# Redesigning a minibinder against a thioredoxin domain-containing protein

The target is a thioredoxin domain-containing protein from Neoptera.

Target sequence: MLKTSKIFGLRGIFSKSVSSTSASAKSFVIKDHYEFDKKVVNSDVPVIVNFHAEWCDPCKILTPLMETLLSDTKDVNLAVIDVDNNYDLVETFEVKAVPAVLAFRNGVVIDKFIGLIDNKVIEELINKLKVKQV

Starting binder: NKEEAMAAFKAMQEKMMKKEAKEILEEAKKAGGGEETEKETKLRLRFLFIKFNLREFVFEQLLQ

The two are predicted to dock like this:
């Protein structure tokens, strides 16, 4: 009987949890440099930018890992860029290999990684982005 | 030393960036005025600044 009461209270918690989906990090596929400017350069929050390609086997490990690690973080967004569809961005940012990760805050690059990086490096990057620098 | 190397690099980058910005502005003048031309020009200039910001970041990492 007490177990039924706890289940009832848990139901109320679930109803409130539905509204919390807006707190999750946003992930976008960037299709051109106009979208990059709007969603990365002019973003209100720091953005991790992941350059990848369909032919890139290490990218298949990194992209899901980033999505997972960022799913619990509402203060950092993820932008995903396919190098085969964004030649101008690849040229502008001189991305010479994939996977590549850039970190943006207030329109400024604060970090860059070339090649596969593990969860510890990604977590450190997320923490670095959350530390505000005036 | 590293500080002098960074200052020299930044000065060279600023000179190159100003040259490229002038080229972008001259192209916009030849294309004529209009809202679309101004929007495209602002975007090209913003990406130019980001490009040179990234070059400075990469150079700073190489010095370390």
């Amino acid at each position: 009987m007490l177990k039924t009461s706890k289940i009832f209270g848990l139901r109320g918690i679930f109803s409130k949890s539905v509204s919390s989906t807006s707190a999750s990090a946003k992930s976008f596929v960037i299709k051109d440099h106009y979208e990059f400017d709007k969603k990365v350069v002019n973003s209100d929050v720091p953005v991790i930018v992941n350059f990848h390609a369909e032919w890139c086997d290490p990218c298949k490990i990194l992209t899901p890992l980033m999505e997972t690690l960022l799913s619990d973080t509402k203060d950092v967004n993820l932008a995903v860029i396919d190098v085969d569809n964004n030649y101008d961005l690849v040229e502008t940012f001189e991305v010479k290999a994939v996977p590549a990760v850039l970190a943006f805050r207030n329109g400024v690059v604060i970090d860059k990684f070339i090649g596969l990086i593990d969860n510890k490096v990604i977590e450190e990057l997320i923490n670095k982005l959350k530390v505000k620098q005036v | 030393n590293k500080e002098e190397a960074m200052a020299a690099f930044k000065a060279m980058q600023e000179k190159m960036m100003k040259k490229e910005a002038k080229e972008i502005l001259e192209e916009a003048k030849k294309a004529g005025g209009g809202e679309e031309t101004e929007k495209e020009t602002k975007l090209r200039l913003r990406f130019l600044f980001i490009k040179f910001n990234l070059r400075e970041f990469v150079f700073e990492q190489l010095l370390q």

Every structure and binding effect described here is a computer prediction, not a measurement.

## R46Q

Q: The starting design has no reliable placement on the target, so its contacts are unknown. What happens when R46, in the binder's second helix, becomes glutamine?

A: The predicted effect is negative, and the placement stays uncertain. Glutamine is polar but lacks arginine's positive charge. That charge may matter, though there are no contacts to confirm it.

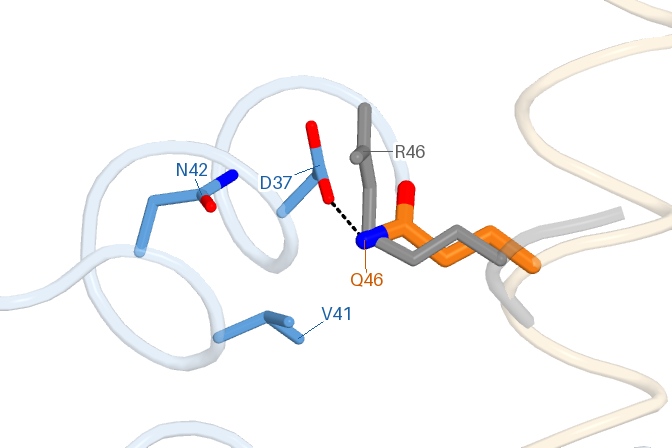
R46Q, with the old side chain in gray, the new one in orange and target residues D37, V41 and N42 in blue. The close-ups each come from a single predicted structure, whose polar contacts are dashed; the text counts only contacts that most of the models share.

## F47Y+L54V

Q: Binder residues F47 and L54, also in the second helix, have no established partners. What comes of adding a hydroxyl to one and shortening the other?

A: The pair has a negative predicted effect, again without a dependable pose. Tyrosine is more polar than phenylalanine, and valine suits a helix less well than leucine, so either could be responsible.

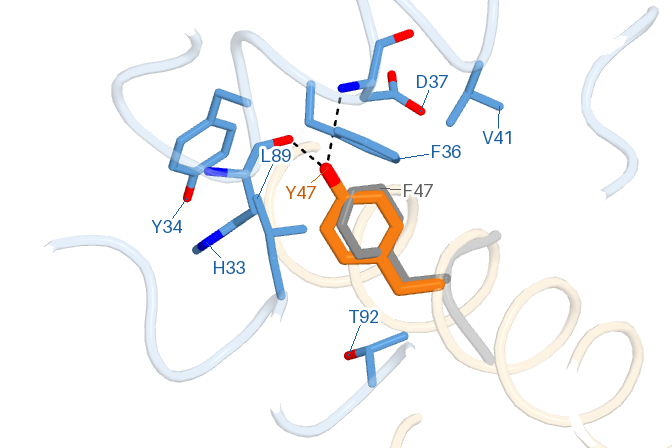
F47Y with target residues including H33, F36, D37 and L89.

## R55L

Q: What if hydrophobic leucine replaces the binder's R55, another second-helix residue whose contacts are unknown?

A: The effect is predicted to be negative. The variant finds no clear position on the target, so contacts cannot explain the cost of replacing this arginine.

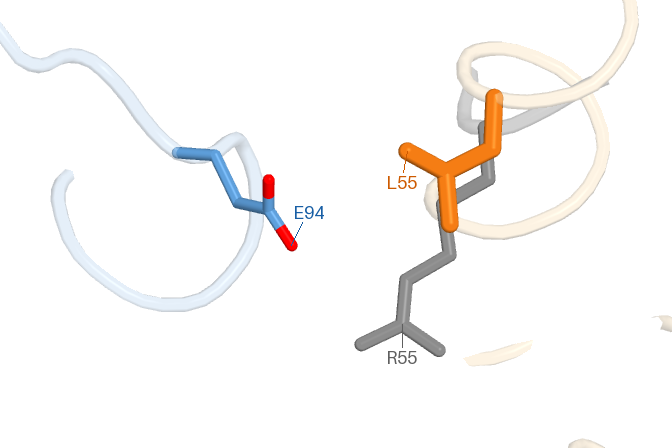
R55L with target residue E94.

## R46M

Q: Methionine keeps much of arginine's length without its charge. How does it do in place of the binder's R46, which has no known partner so far?

A: Its predicted effect is negative, and the pose remains unresolved. Both a polar and a hydrophobic neutral replacement fall short, hinting that arginine's charged tip is useful.

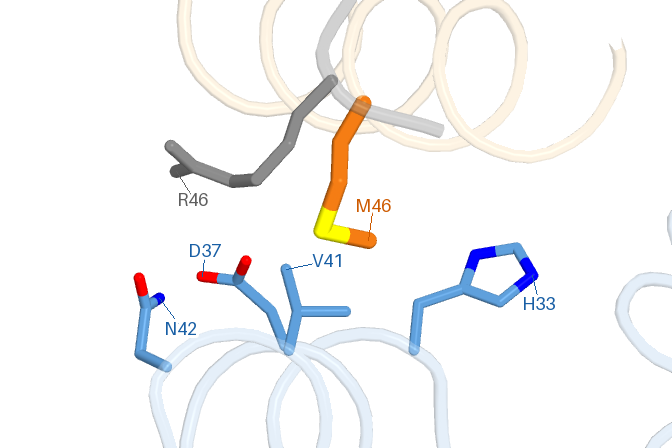
R46M with target residues H33, D37, V41 and N42.

## R46I+F47D

Q: With the starting contacts still undefined, what follows from making binder position 46 hydrophobic and its aromatic neighbor, F47, acidic?

A: A negative effect is predicted, so the starting design remains the best design so far. No trustworthy pose emerges. The variant removes a positive charge and a ring while adding a negative charge, and these influences cannot be separated.

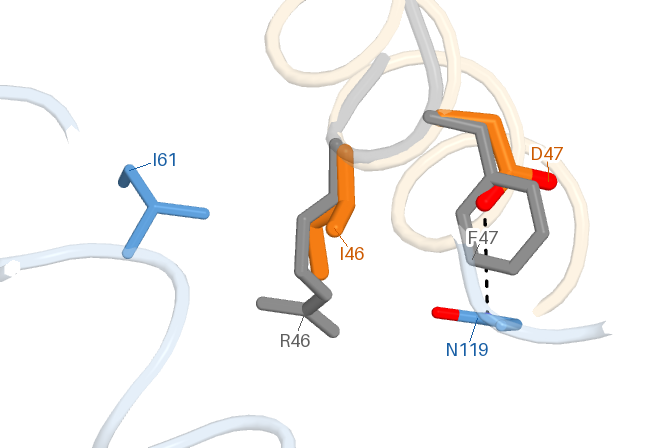
R46I+F47D, with the old binder laid onto the new pose and target residues I61 and N119 drawn.

## I50A

Q: I50 is a bulky, branched residue in the binder's second helix, with no assignable contacts. What does trimming it to alanine do?

A: The predicted effect is positive, and I50A is carried forward. The binder now takes a defined pose, with A50 against target F93. Alanine's small methyl group probably lets the helix settle close to the aromatic ring, and its preference for helices may also help.

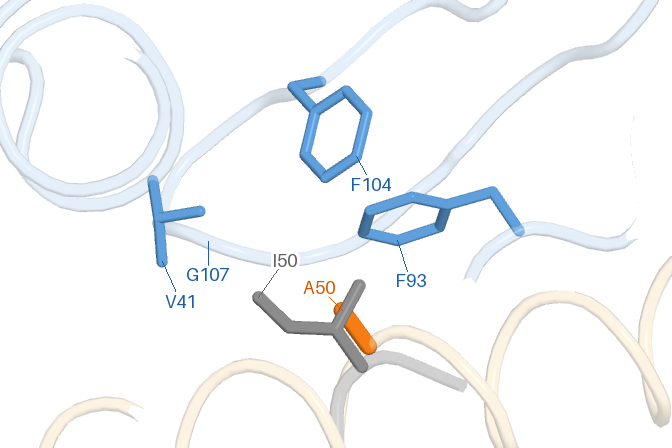
I50A with target residues V41, F93, F104 and G107.

## E40D+R55E

Q: In this pose, the second helix's E40 rests against target Y34 and hydrogen-bonds to it, while R55 forms a salt bridge with target E94. What if E40 is shortened and R55's charge reversed?

A: The predicted effect is strongly negative, and the defined pose is lost. Glutamate at 55 would likely repel target E94, and aspartate at 40 may not reach Y34. Neither substitution can be blamed alone.

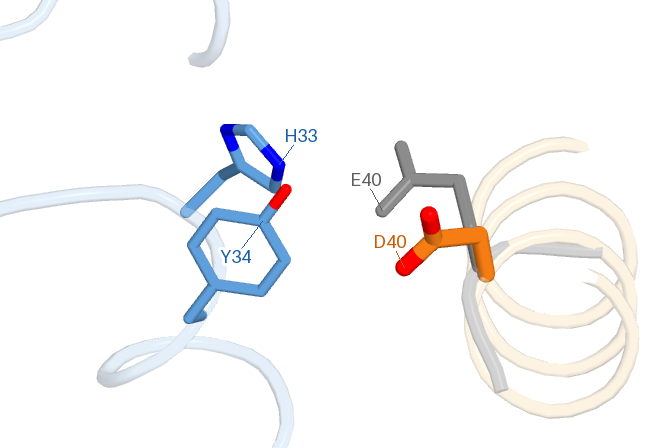
E40D, with the variant laid onto the earlier design's pose beside target residues H33 and Y34.

## E40R+L43Y

Q: Binder E40 touches target Y34, and L43, one helical turn along, lies against target H33, Y34 and D37. How do the larger arginine and tyrosine fare there?

A: Together they have a large negative predicted effect. The binder can no longer be placed reliably. Tyrosine's rigid ring may crowd the target helix, or arginine may disrupt the hydrogen bond to Y34.

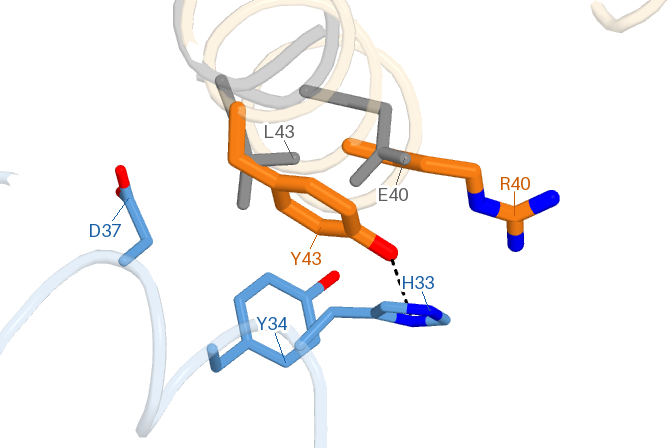
E40R+L43Y with target residues H33, Y34 and D37.

## K10R

Q: K10, in the binder's first helix, makes no consistent contact with the target. Does exchanging it for arginine matter?

A: The predicted effect is about neutral, and the substitution is not kept. R10 has no regular partner either, and preserving a charge outside the interface plausibly changes little.

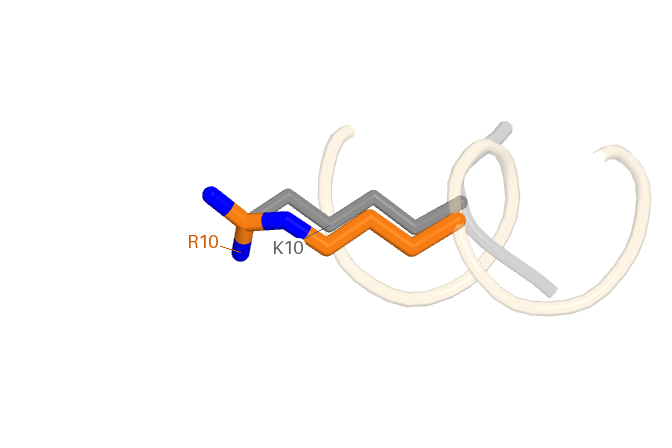
K10R, with no target residue close enough to draw.

## K51I

Q: K51, in the binder's second helix, only grazes target T92 and F93. What happens with isoleucine there?

A: The effect is predicted to be strongly negative, and the pose becomes uncertain. Lysine's faint contacts do not explain so large a loss. One possibility is that isoleucine, which branches next to the backbone, gets in the way where flexible lysine can bend aside.

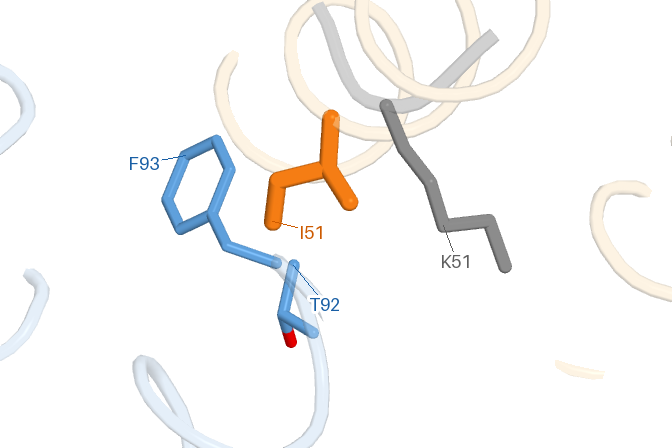
K51I with target residues T92 and F93.

## F57E

Q: Farther along the second helix, the binder's F57 lies against I110, D111 and K112 of a target strand. What does glutamate do in its place?

A: A strongly negative effect is predicted, with no dependable pose. Although glutamate could in principle pair with target K112, this spot seems to need nonpolar contact. Nearby target D111 may also repel the new charge.

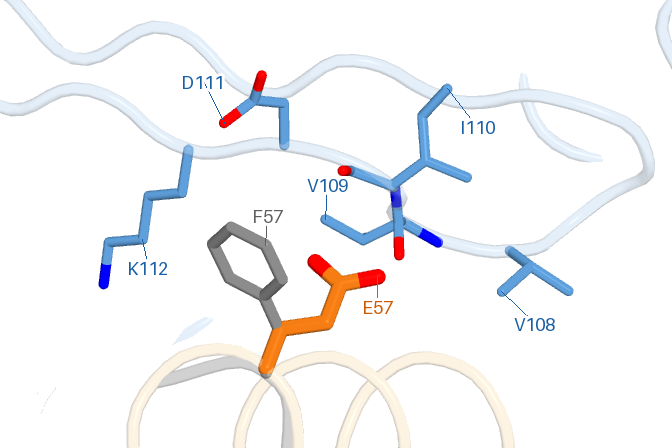
F57E, with the variant laid onto the earlier design's pose beside target residues V108 to K112.

## L43M+F57L

Q: Binder L43 meets target H33, Y34 and D37, while F57 meets target I110, D111 and K112. What if they become methionine and leucine, respectively?

A: The predicted effect is strongly positive, and both substitutions join I50A in the best design so far. M43 keeps the same partners, while L57 touches target V109, I110 and D111. Flexible methionine may mold better to the target helix, and the smaller leucine may fit the strand more closely while staying hydrophobic. The gain cannot be assigned to either alone.

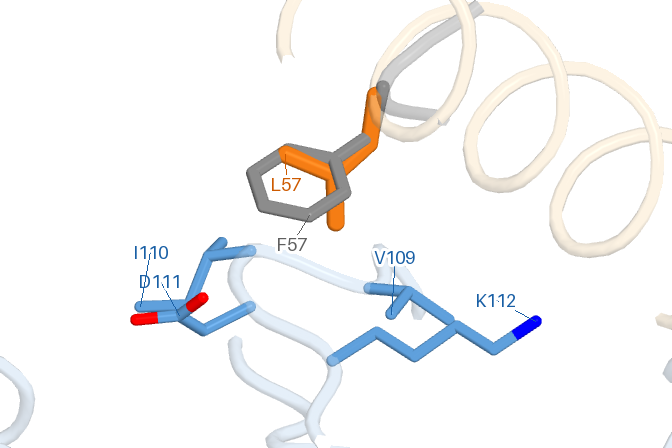
F57L with target residues V109, I110, D111 and K112.

## L54A+R55K

Q: The binder's L54 nestles among target F93, L102, V109 and K112, and its neighbor R55 pairs with target E94. What is the result of changing them to alanine and lysine?

A: The variant's predicted effect is strongly negative. K55 keeps the salt bridge, but A54 reaches only V109, and binder F47 loses contact with target T92. Lost hydrophobic packing at 54 is the likelier cause, although lysine may contribute.

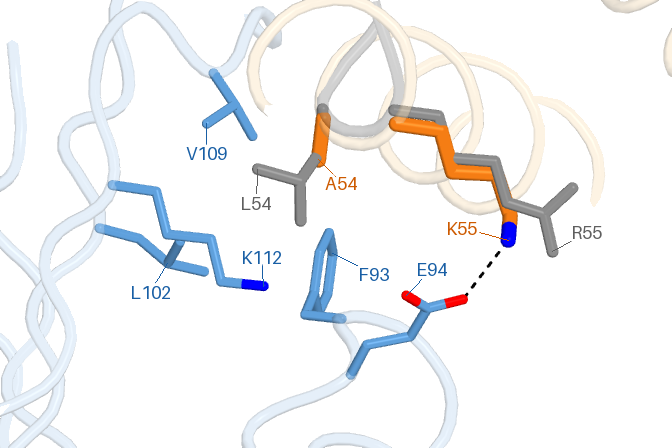
L54A+R55K with target residues F93, E94, L102, V109 and K112.

## R46A

Q: In the best design so far, R46 forms a salt bridge with target D37 and lies along target V41 and N42. What happens when it is cut back to alanine?

A: The predicted effect is negative by a wide margin, and the binder loses its clear placement. A methyl group can neither pair with D37 nor span the neighboring surface, so an anchor has probably been removed.

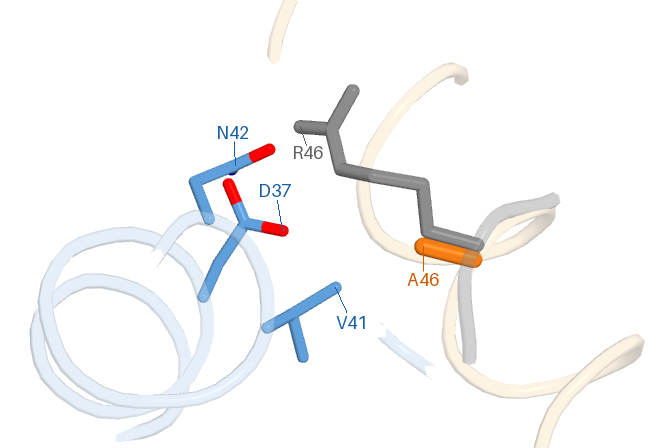
R46A with target residues D37, V41 and N42.

## R46G

Q: What about glycine, which has no side chain, in place of the same arginine beside target D37, V41 and N42?

A: Here the predicted effect is negative. G46 makes no lasting target contact, and binder F47 no longer touches target T92. Every replacement tried at 46 fits a need for arginine's charge and reach, though the contacts do not explain why glycine costs less than alanine.

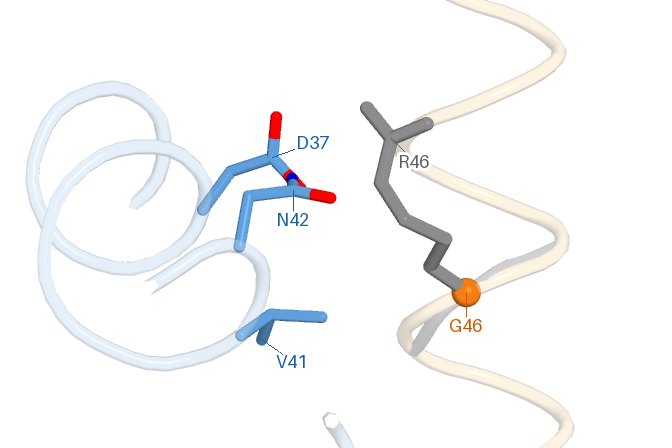
R46G with target residues D37, V41 and N42.

## N53S

Q: N53, in the binder's second helix, leans on target V108. How does the smaller serine compare?

A: Serine has a positive predicted effect and is carried forward. S53 still touches V108 and adds a hydrogen bond to the backbone of target V109. Its short side chain seems to put the hydroxyl at a suitable distance from the strand. That apparently outweighs the loss of packing between binder E40 and target Y34, and between binder F47 and target T92.

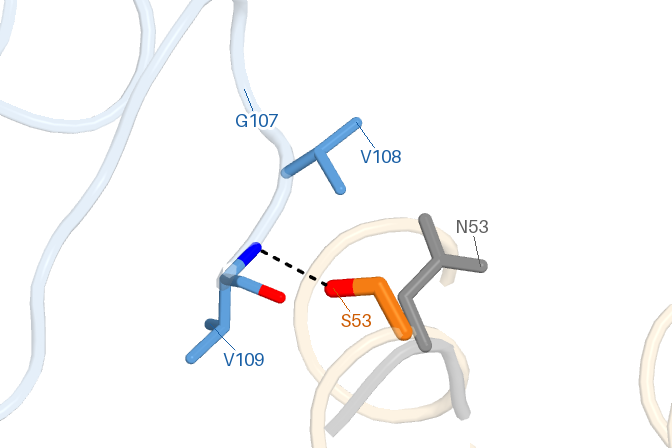
N53S with target residues G107, V108 and V109.

## F52Y

Q: The binder's F52 sits in the second helix but has no persistent target contact. What does adding a hydroxyl to its ring do?

A: Essentially no change is predicted, so F52 stays. Y52 does not engage the target either, probably because this position faces away from it.

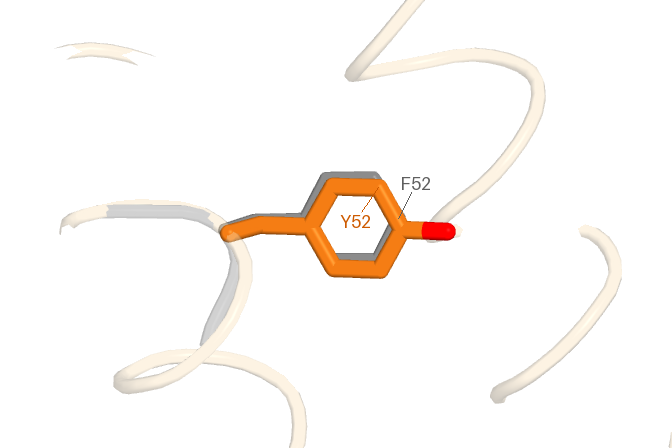
F52Y, with no target residue near enough to show.

## K19E+K30E

Q: Neither K19 nor K30, both in the binder's first helix, regularly touches the target. What if both charges are reversed?

A: The predicted effect is roughly neutral, and the pair is not adopted. Neither glutamate gains a stable partner, which may be why a sizable shift in net charge makes so little difference.

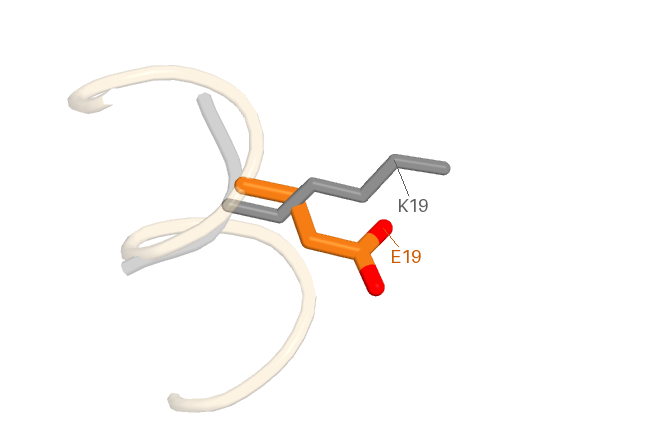
K19E, with no target residue close enough to appear.

## K19E

Q: What happens when only binder K19, which lacks a target partner, becomes glutamate?

A: Again the prediction is about unchanged, and K19 is retained. E19 forms no consistent contact. This suggests that the paired variant is not hiding two large effects that cancel.

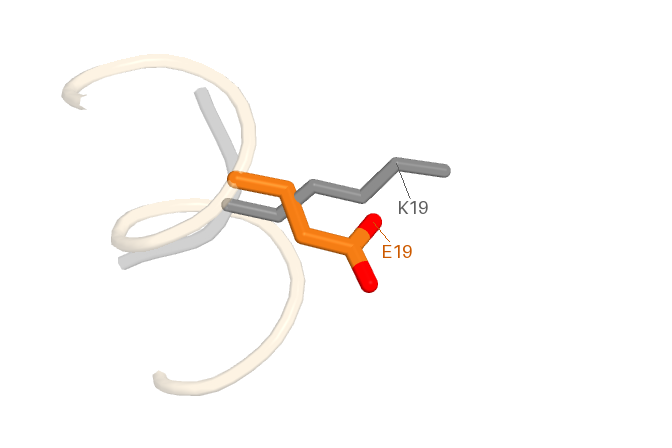
K19E, with no target residue within drawing range.

## The final design and what the target wants

The best design overall is L43M+I50A+N53S+F57L. Its predicted effect relative to the start is strongly positive, and its interface is modelled with confidence.

Final binder: NKEEAMAAFKAMQEKMMKKEAKEILEEAKKAGGGEETEKETKMRLRFLFAKFSLRELVFEQLLQ

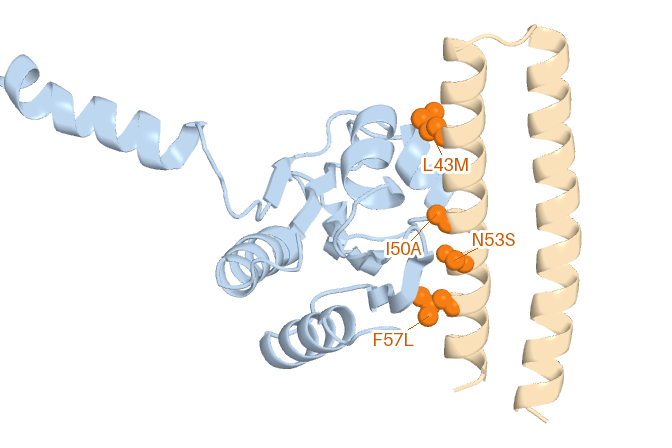
The whole final complex, with the target in pale blue, the binder in pale orange and side chains that differ from the start as orange spheres.

The predictions favor a binder that presents one helix with a hydrophobic center of well-matched side chains. Binder F47 covers target H33, F36, D37, V41, L89 and F93, a broad patch that appears to suit an aromatic ring. Beside target F93, position 50 favors small alanine, while 54 seems to need leucine's bulk to span target F93, V109 and K112. Toward the ends of the interface, methionine at 43 and leucine at 57 are favored as a pair. Binder F49 and V58 add contacts with target V108 and K112, respectively, but are untested.

Around this center, the predictions favor specific polar partners: arginine at 46 for target D37, probably a positive charge at 55 for target E94, and serine at 53 for the backbone of target V109.

They argue against replacing binder R46, removing the positive charge at 55, placing isoleucine at 50 or 51, or putting glutamate at 57. Shrinking L54, making 47 more polar, and introducing tyrosine at 43 or aspartate or arginine at 40 also look unfavorable, though only from combined substitutions. The changes tried at binder positions 10, 19, 30 and 52, outside the interface, leave predicted binding about the same.